The target is an HTH domain-containing protein from Pasteurellaceae.

Target sequence: MDNLKPNAEIYHNPSREYISRLLTELQQHMSTSQIAKRLGVNRSTIYNYLREETDQRFTPCPYAVQFTLEVLLKSLKD

Starting binder, a nanobody (VHH), numbered sequentially along the chain: QVQLVESGGGSVQAGGSLRLSCAASGTTSRIKAVGWFRQAPGKEREGVAALGTGGGSTYYADSVKGRFTVSLDNAKNTVYLQMNSLKPEDTALYYCAADNIGLFGGDDPEAYKYWGQGTQVTVSA

Structure prediction before any mutation:
């Protein structure tokens, strides 16, 4: 069974590399503004997930946002 | 702590080609994307093309797809914009920009931290 089962304790991966890969793949199909709207956040919030960890604006991507990105990508493959 | 220097601009007739260069120096290992922007007189700055430095990912504005190619020479820390089949509408001041957040927001000037001075491209009919 290939259904998504959300579990932050197991699946949360806020690494810049992983989150950037999800976003870049989505960007092949939708604009940066459309992605921000679908996530319910400002573009600047998304940029903050990707900044270097030493940047004061850096915020690790919350699992809820990560999961939403993963669901959006799955929906594009359907 | 990153400096970007553009070169390769100039004047060319419609249908011609130019290759712009963006040489990066300083702490370049942290750069995750390099983008090209342009601004014509009386117009807003627009994203033209961008390249993710980690491998293969690119962005192109619809107006330049099939005509422009962005590429990276890691040995020289230089990003190129090959511009073919140039049109008068491509006339603009072209800027190189770099960031450390990757290709996301690659068409958005607000995503980029480091900017070059710009190089003029003029395409005559």
């Amino acid at each position: 069974m290939d259904n998504l089962k959300p579990n932050a304790e197991i699946y949360h991966n806020p690494s810049r590399e992983y989150i950037s890969r999800l976003l870049t793949e989505l960007q092949q199909h939708m604009s940066t503004s459309q992605i921000a709207k679908r996530l319910g956040v400002n573009r600047s919030t998304i940029y903050n997930y990707l900044r270097e960890e030493t940047d004061q604006r850096f915020t690790p991507c919350p699992y809820a946002v990560q999961f939403t990105l993963e669901v959006l990508l799955k929906s594009l493959k359907d | 702590q990153v400096q970007l220097v553009e070169s390769g601009g100039g004047s060319v007739q419609a249908g011609g080609s130019l290759r712009l260069s963006c040489a990066a120096s300083g702490t370049t290992s942290r750069i995750k994307a390099v983008g090209w922007f342009r601004q014509a007189p009386g117009k807003e700055r627009e994203g033209v093309a961008a390249l993710g430095t980690g491998g293969g990912s690119t962005y192109y504005a619809d107006s330049v797809k099939g005509r422009f190619t962005v590429s990276l020479d890691n040995a020289k820390n230089t990003v190129y914009l090959q511009m073919n089949s140039l049109k008068p509408e491509d006339t603009a001041l072209y800027y190189c920009a770099a960031d450390n957040i990757g290709l996301f927001g690659g068409d958005d000037p607000e995503a980029y931290k480091y900017w070059g001075q710009g190089t003029q491209v003029t395409v005559s009919a």

All structures and binding outcomes here are computed, not measured by experiment.

## Candidate 1: I101L, G105Q, D108M

The starting nanobody is our first parent sequence, the design to beat, and these substitutions fall in its CDR3 loop. I101 rests against the target's Y47, L50 and R51, while G105 grazes Q27, T32 and Y47. D108 forms a salt bridge with target R43 and a hydrogen bond with Y47.

This variant is predicted to be a weaker binder than the parent sequence. It has no reliable modelled pose, though losing the charge pair with R43 is a plausible cost.

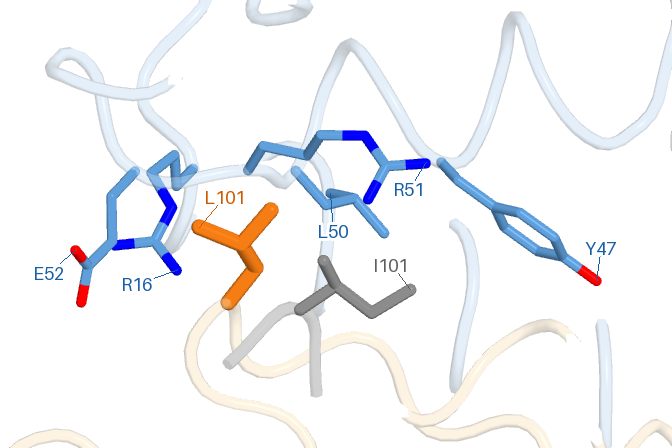
I101L laid onto the parent's pose, with the old side chain in gray, the new one in orange and target residues including Y47, L50 and R51 in blue. Only one of the repeated predictions is pictured each time, with dashes for its possible hydrogen bonds; the text follows the consensus of the predictions, so the two can differ.

## Candidate 2: I101W, D107L, D108A

Tryptophan replaces the isoleucine lying on target Y47, L50 and R51. Two binder acids also go: D107, which brushes target T32, and D108, the partner of R43.

The predicted outcome for binding is a decline. No dependable pose emerges; the bulky ring, the lost charges or both could be responsible.

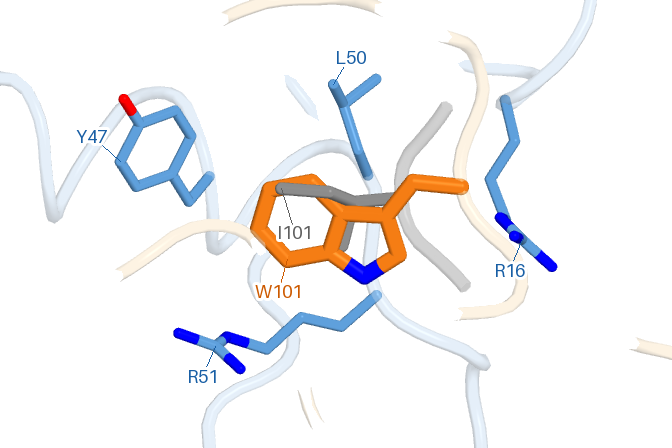
I101W beside target Y47, L50 and R51.

## Candidate 3: N100T, L103V, G105L

The binder's N100 touches target E52 and makes a backbone hydrogen bond to R16. L103 only skims the target's T24 and Q27, as G105 does Q27, T32 and Y47.

The variant is expected to engage the target less strongly than the parent sequence. Its placement is uncertain, so contacts cannot explain why.

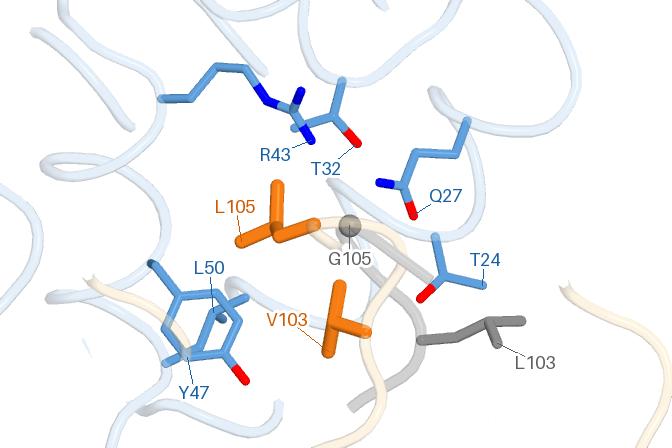
L103V and G105L near target T24, Q27, T32 and Y47.

## Candidate 4: G102L, G105D

Two CDR3 glycines gain side chains. G102 has no stable contact, and G105 sits lightly against target Q27, T32 and Y47.

In predicted binding, this variant is about the same as the parent sequence, which stays in place. Yet L102 now lies against target R16 and E17, with a backbone hydrogen bond to S20. D105 pairs with target R43 and hydrogen-bonds to T32 and Y47. The contacts do not explain why no gain follows.

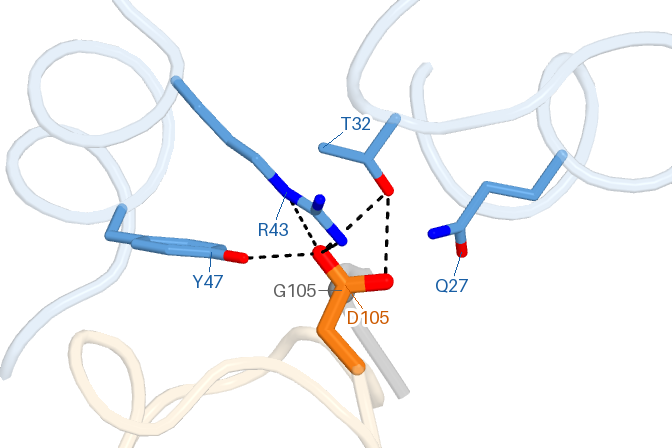
G105D among target Q27, T32, R43 and Y47.

## Candidate 5: I101Y, F104L

Both substitutions alter hydrophobic contacts. The binder's I101 covers target Y47, L50 and R51, and F104 nestles among L23, T32, I35, I46, Y47 and L50.

The computed result is a decline in binding, with no trustworthy pose. Leucine may be too small for the surface under F104, or tyrosine too large for position 101.

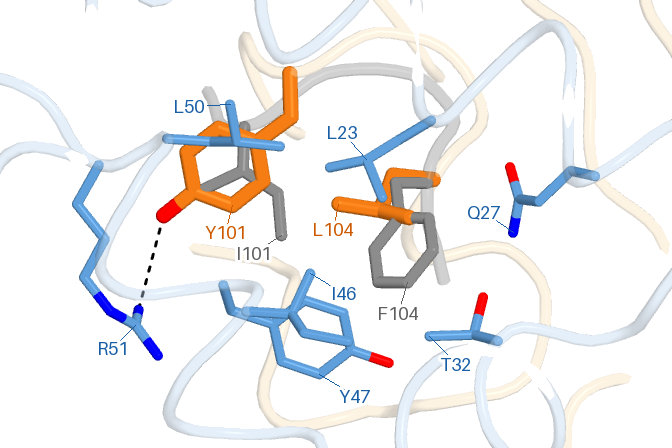
F104L and I101Y with target L23, I46, Y47, L50 and R51.

## Candidate 6: G105D, A111K, K113D

In the parent, G105 grazes target Q27, T32 and Y47, A111 leans on Y47, and K113 has no lasting partner.

This variant is predicted to engage the target more strongly, and it becomes the parent sequence. D105 forms a salt bridge with target R43 and hydrogen bonds with Q27, T32 and Y47, while K111 keeps the Y47 contact. D113 pairs with target R51 and R57, despite the like charge of D55 nearby. Matching acids to arginines probably helps, although no substitution is tested alone.

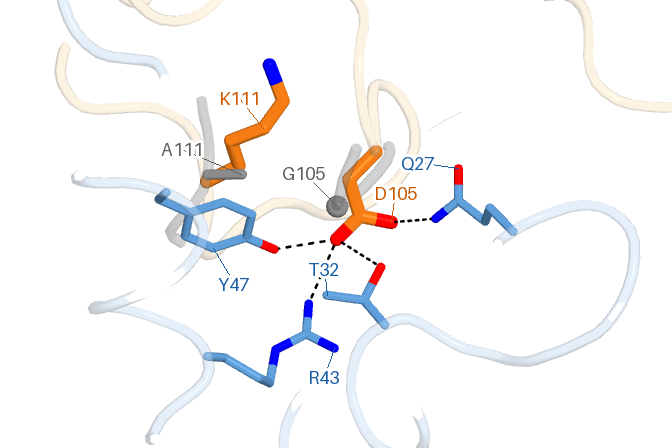
G105D and A111K beside target Q27, T32, R43 and Y47.

## Candidate 7: D105R, D113Y

Both new aspartates are replaced: D105, which pairs with target R43, and D113, which pairs with R51 and R57.

The variant is modelled as a far weaker binder than the parent sequence and cannot be placed reliably. A likely reason is that it gives up those salt bridges and brings a positive charge toward R43.

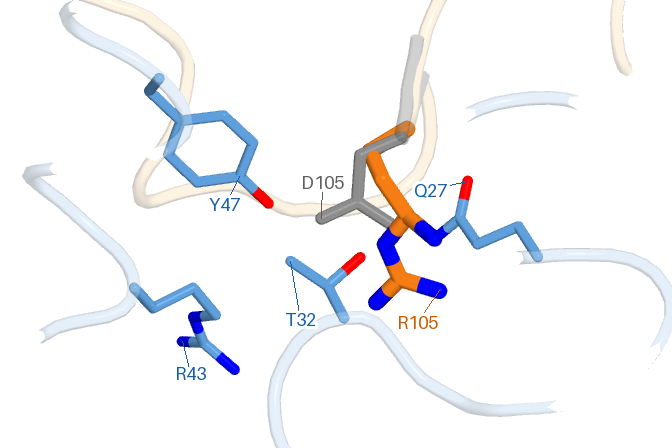
D105R near target Q27, T32, R43 and Y47.

## Candidate 8: N100Y, I101F, D113W

Aromatic rings enter at three binder positions. N100 currently hydrogen-bonds to target D55 and the E52 backbone, I101 sits on Y47, L50 and R51, and D113 bridges R51 and R57.

The predicted outcome is a steep decline in binding. Without a credible pose, crowding and lost polar contacts are only reasonable guesses.

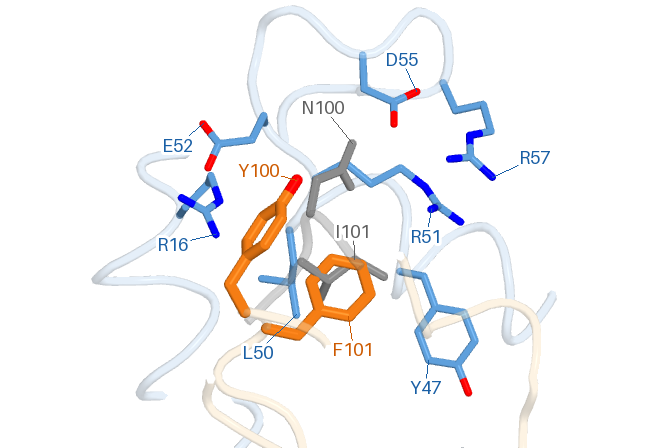
I101F and N100Y with target Y47, L50, R51, E52 and D55.

## Candidate 9: R30K, G102L

R30, in the binder's CDR1, makes only glancing contact with target E52, T54 and D55. G102 still has no consistent partner.

The variant is predicted to engage the target far more strongly and takes over as the parent sequence. K30 forms a salt bridge with target E52. L102 settles against R16, E17 and S20, with backbone hydrogen bonds to S20 and L50.

The pose also shifts. Binder L103 gains contact with target L23, Q27 and L50, F104 is left with a backbone hydrogen bond to Q27, and N100 loosens its hold on E52 and D55. G102L brought no net gain in candidate 4, so the benefit may come from R30K or from the combination now surrounding the leucine.

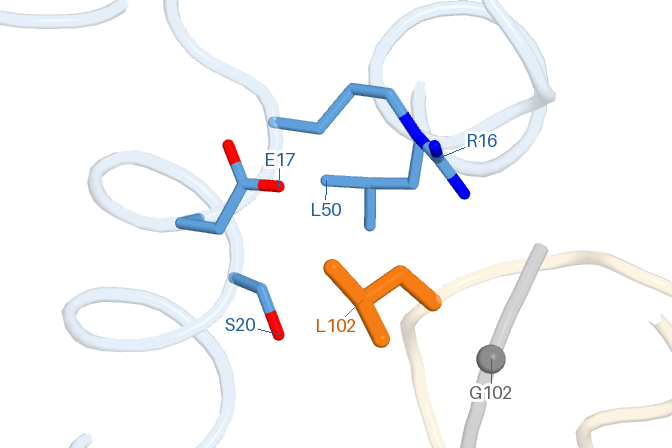
G102L beside target R16, E17, S20 and L50.

## Candidate 10: K30R, L103R, D113L

The binder's K30 pairs with target E52, L103 lies across L23, Q27, Y47 and L50, and D113 holds R51 and R57.

This variant is expected to be a much weaker binder than the parent sequence, and its pose is unresolved. Putting a charge on a largely hydrophobic patch and removing the acid at 113 could each be costly.

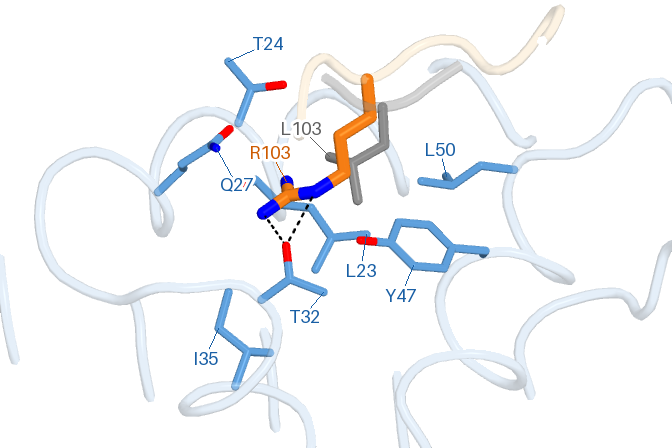
L103R among target L23, Q27, Y47 and L50.

## Candidate 11: L102F, F104Y, D107G

L102 rests on target R16, E17 and S20, and F104 makes its backbone hydrogen bond to Q27. In this parent, D107 forms a salt bridge with target R43.

The computed outcome for binding is a large decline. F102 covers the same residues but loses the backbone hydrogen bonds, and G107 gives up R43. Y104 spreads over a patch including target L23, Q27 and L50, which binder L103 vacates. The two neighbors may be competing for one surface.

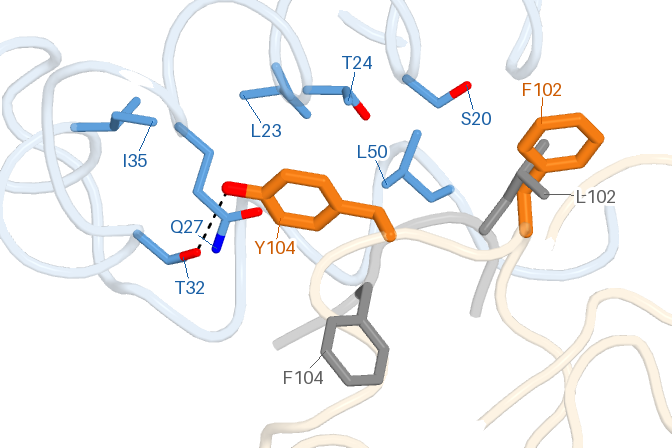
F104Y and L102F with target S20, L23, Q27, T32 and L50.

## Candidate 12: L102G, K111G, D113K

Glycines replace L102, which contacts target R16, E17 and S20, and K111, which touches Y47. The charge at 113, facing target R51 and R57, is reversed.

The variant is predicted to engage the target far less strongly than the parent sequence. No clear pose is found, plausibly because packing is lost and the lysine repels the arginines.

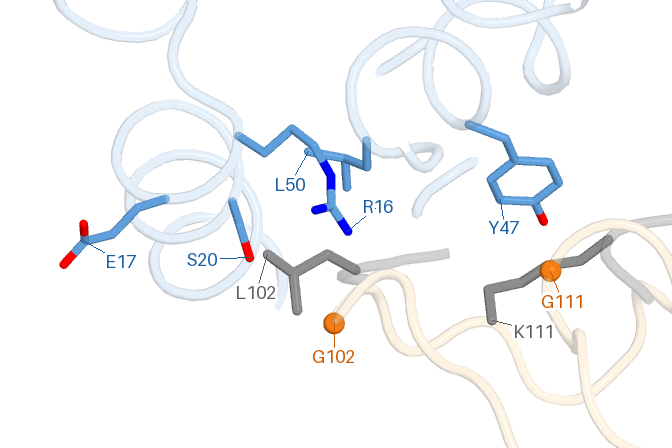
L102G and K111G near target R16, E17, S20 and Y47.

## Candidate 13: N100R, I101R, D107N

N100 now just brushes target R16, L50 and E52. I101 remains on Y47, L50 and R51, and D107 pairs with target R43.

This variant is computed to be a far weaker binder than the parent sequence, with no reliable placement. The added positive charge probably suits this arginine-rich surface poorly.

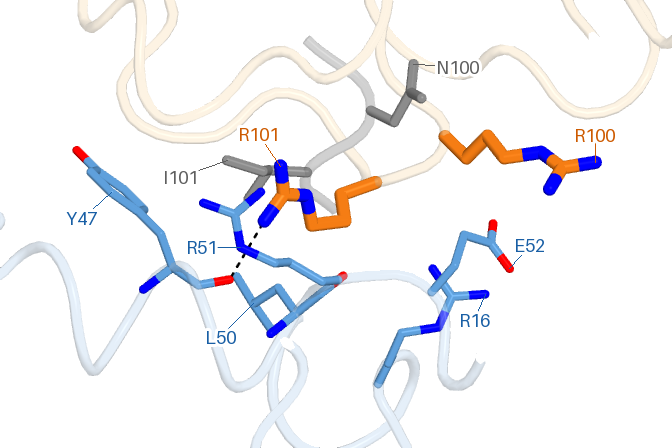
I101R and N100R beside target R16, Y47, L50, R51 and E52.

## Candidate 14: I101A, L102A, L103R

These substitutions replace a hydrophobic run in CDR3. I101 and L103 share target Y47 and L50, while L102 reaches R16, E17 and S20.

The predicted outcome is a sharp drop in binding. The pose is uncertain, but the alanines presumably cover less surface, and arginine is an unlikely match for the patch under L103.

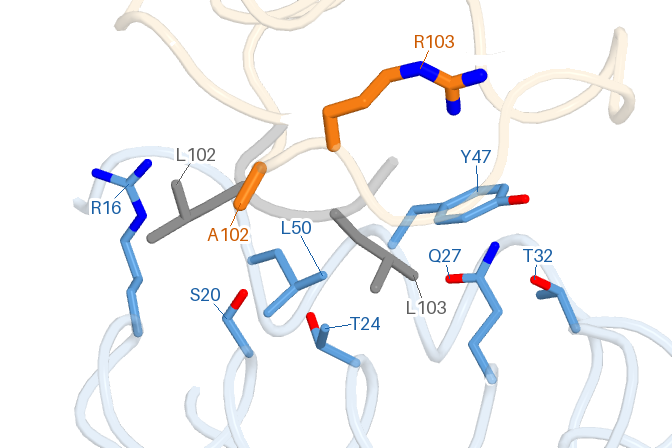
L103R and L102A with target R16, S20, Q27, Y47 and L50.

## Candidate 15: F104L, D105R, D113E

F104 has its backbone bond to target Q27, D105 engages T32, R43 and Y47, and D113 bridges R51 and R57.

The variant is expected to engage the target much less strongly than the parent sequence. L104 has no stable contact, R105 turns to target Q27, and E113 keeps R57 but loses R51. Target R43 also loses binder D107, though it gains E110. Disruption around R43 is a likely contributor, and side-chain length may matter at 113.

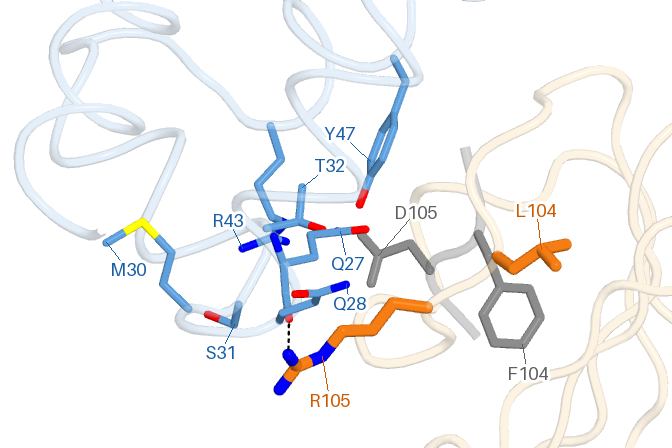
D105R and F104L near target Q27, T32, R43 and Y47.

## Candidate 16: A33V, G54S, N100E

Neither A33 in the binder's CDR1 nor G54 in its CDR2 contacts the target consistently. N100 only skims target R16, L50 and E52.

This variant is predicted to be a stronger binder and becomes the parent sequence. V33 and S54 still lack stable contacts, and E100 merely grazes target L50, R51 and E52. Binder K30 gains packing against E52, while D105 loses some against T32. These small changes do not explain the gain; loop shape or overall charge might contribute.

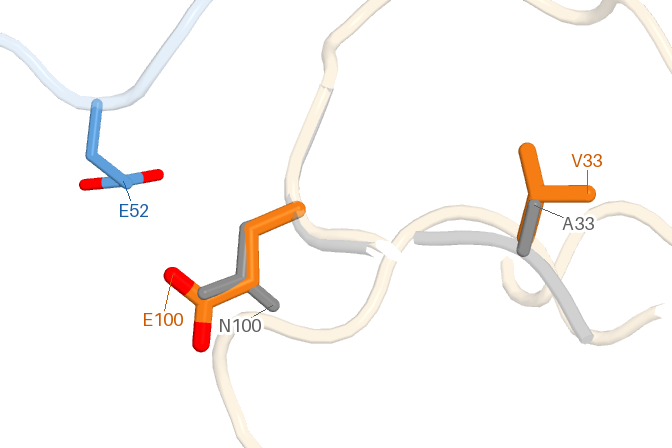
N100E and A33V with target E52.

## Candidate 17: L103F, D113A

L103 lies on target Q27, Y47 and L50, and D113 retains its salt bridges to R51 and R57.

The modelled outcome for binding is a large decline. F103 adds contact with target L23 and T32, but A113 has no partner, and binder L102 loses R16 and its backbone bond to L50. Any benefit from the larger ring appears to be outweighed by these losses.

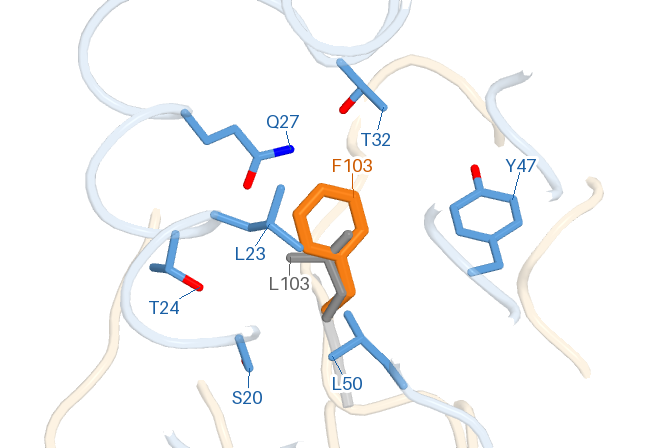
L103F among target L23, Q27, T32, Y47 and L50.

## Candidate 18: E100Y, L102P

E100 sits loosely by target L50, R51 and E52. L102 contacts R16, E17 and S20 and makes backbone hydrogen bonds to S20 and L50.

The variant is predicted to engage the target far less strongly than the parent sequence. Y100 gains a backbone hydrogen bond to target R16. P102 touches S20 and L50 without hydrogen-bonding to either, perhaps partly because proline has no backbone NH. The salt bridges from binder D107 to R43 and from D113 to R51 also disappear.

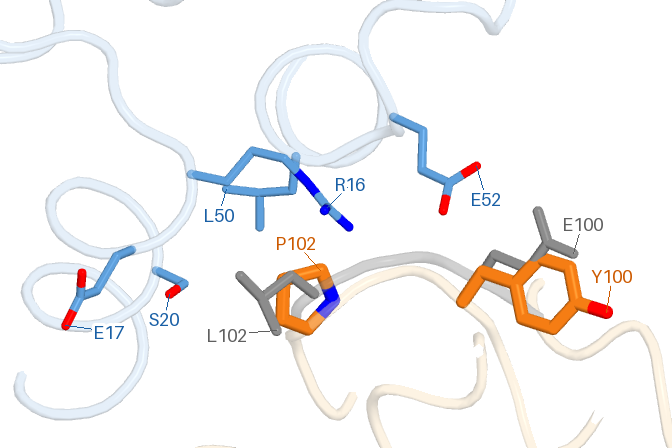
L102P and E100Y beside target R16, E17, S20, L50 and E52.

## The resulting design

The best design is candidate 16, which carries R30K, A33V, G54S, N100E, G102L, G105D, A111K and K113D. It is predicted to bind far better than the starting nanobody, and its interface is modelled with confidence.

Final sequence: QVQLVESGGGSVQAGGSLRLSCAASGTTSKIKVVGWFRQAPGKEREGVAALGTSGGSTYYADSVKGRFTVSLDNAKNTVYLQMNSLKPEDTALYYCAADEILLFDGDDPEKYDYWGQGTQVTVSA

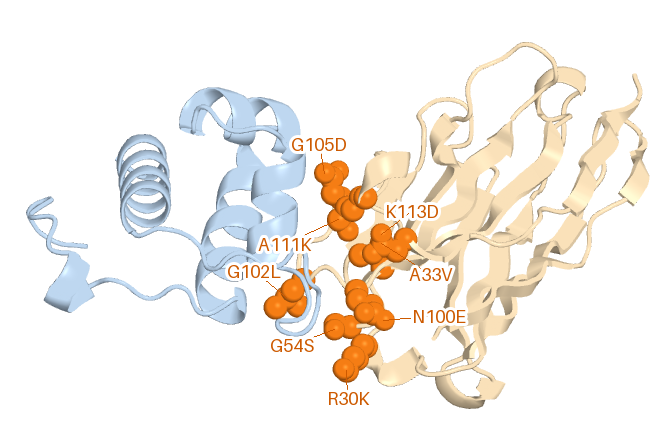
The final complex, with the target in pale blue, the binder in pale orange and side chains that differ from the start as orange spheres.

## What this target wants

The predictions favor a CDR3 with an aliphatic center. The binder's I101 and L103 cover target Y47 and L50, while L102 lies against R16, E17 and S20 and adds backbone hydrogen bonds. F104 bonds to target Q27, with K111 on Y47 and the CDR1 residue K30 on E52 completing the contact surface.

They also favor aspartates facing the target's arginines: binder positions 105, 107 and 108 around R43, and 113 against R51 and R57.

Because substitutions always come in groups, the case against any single one is an inference. Still, every candidate that replaces I101 or D113 loses predicted binding, even with a close relative such as leucine or glutamate, respectively. The predictions likewise argue against arginine at binder positions 101, 103 or 105, against larger rings at 101 to 104, and against trading L102 for a small residue or proline.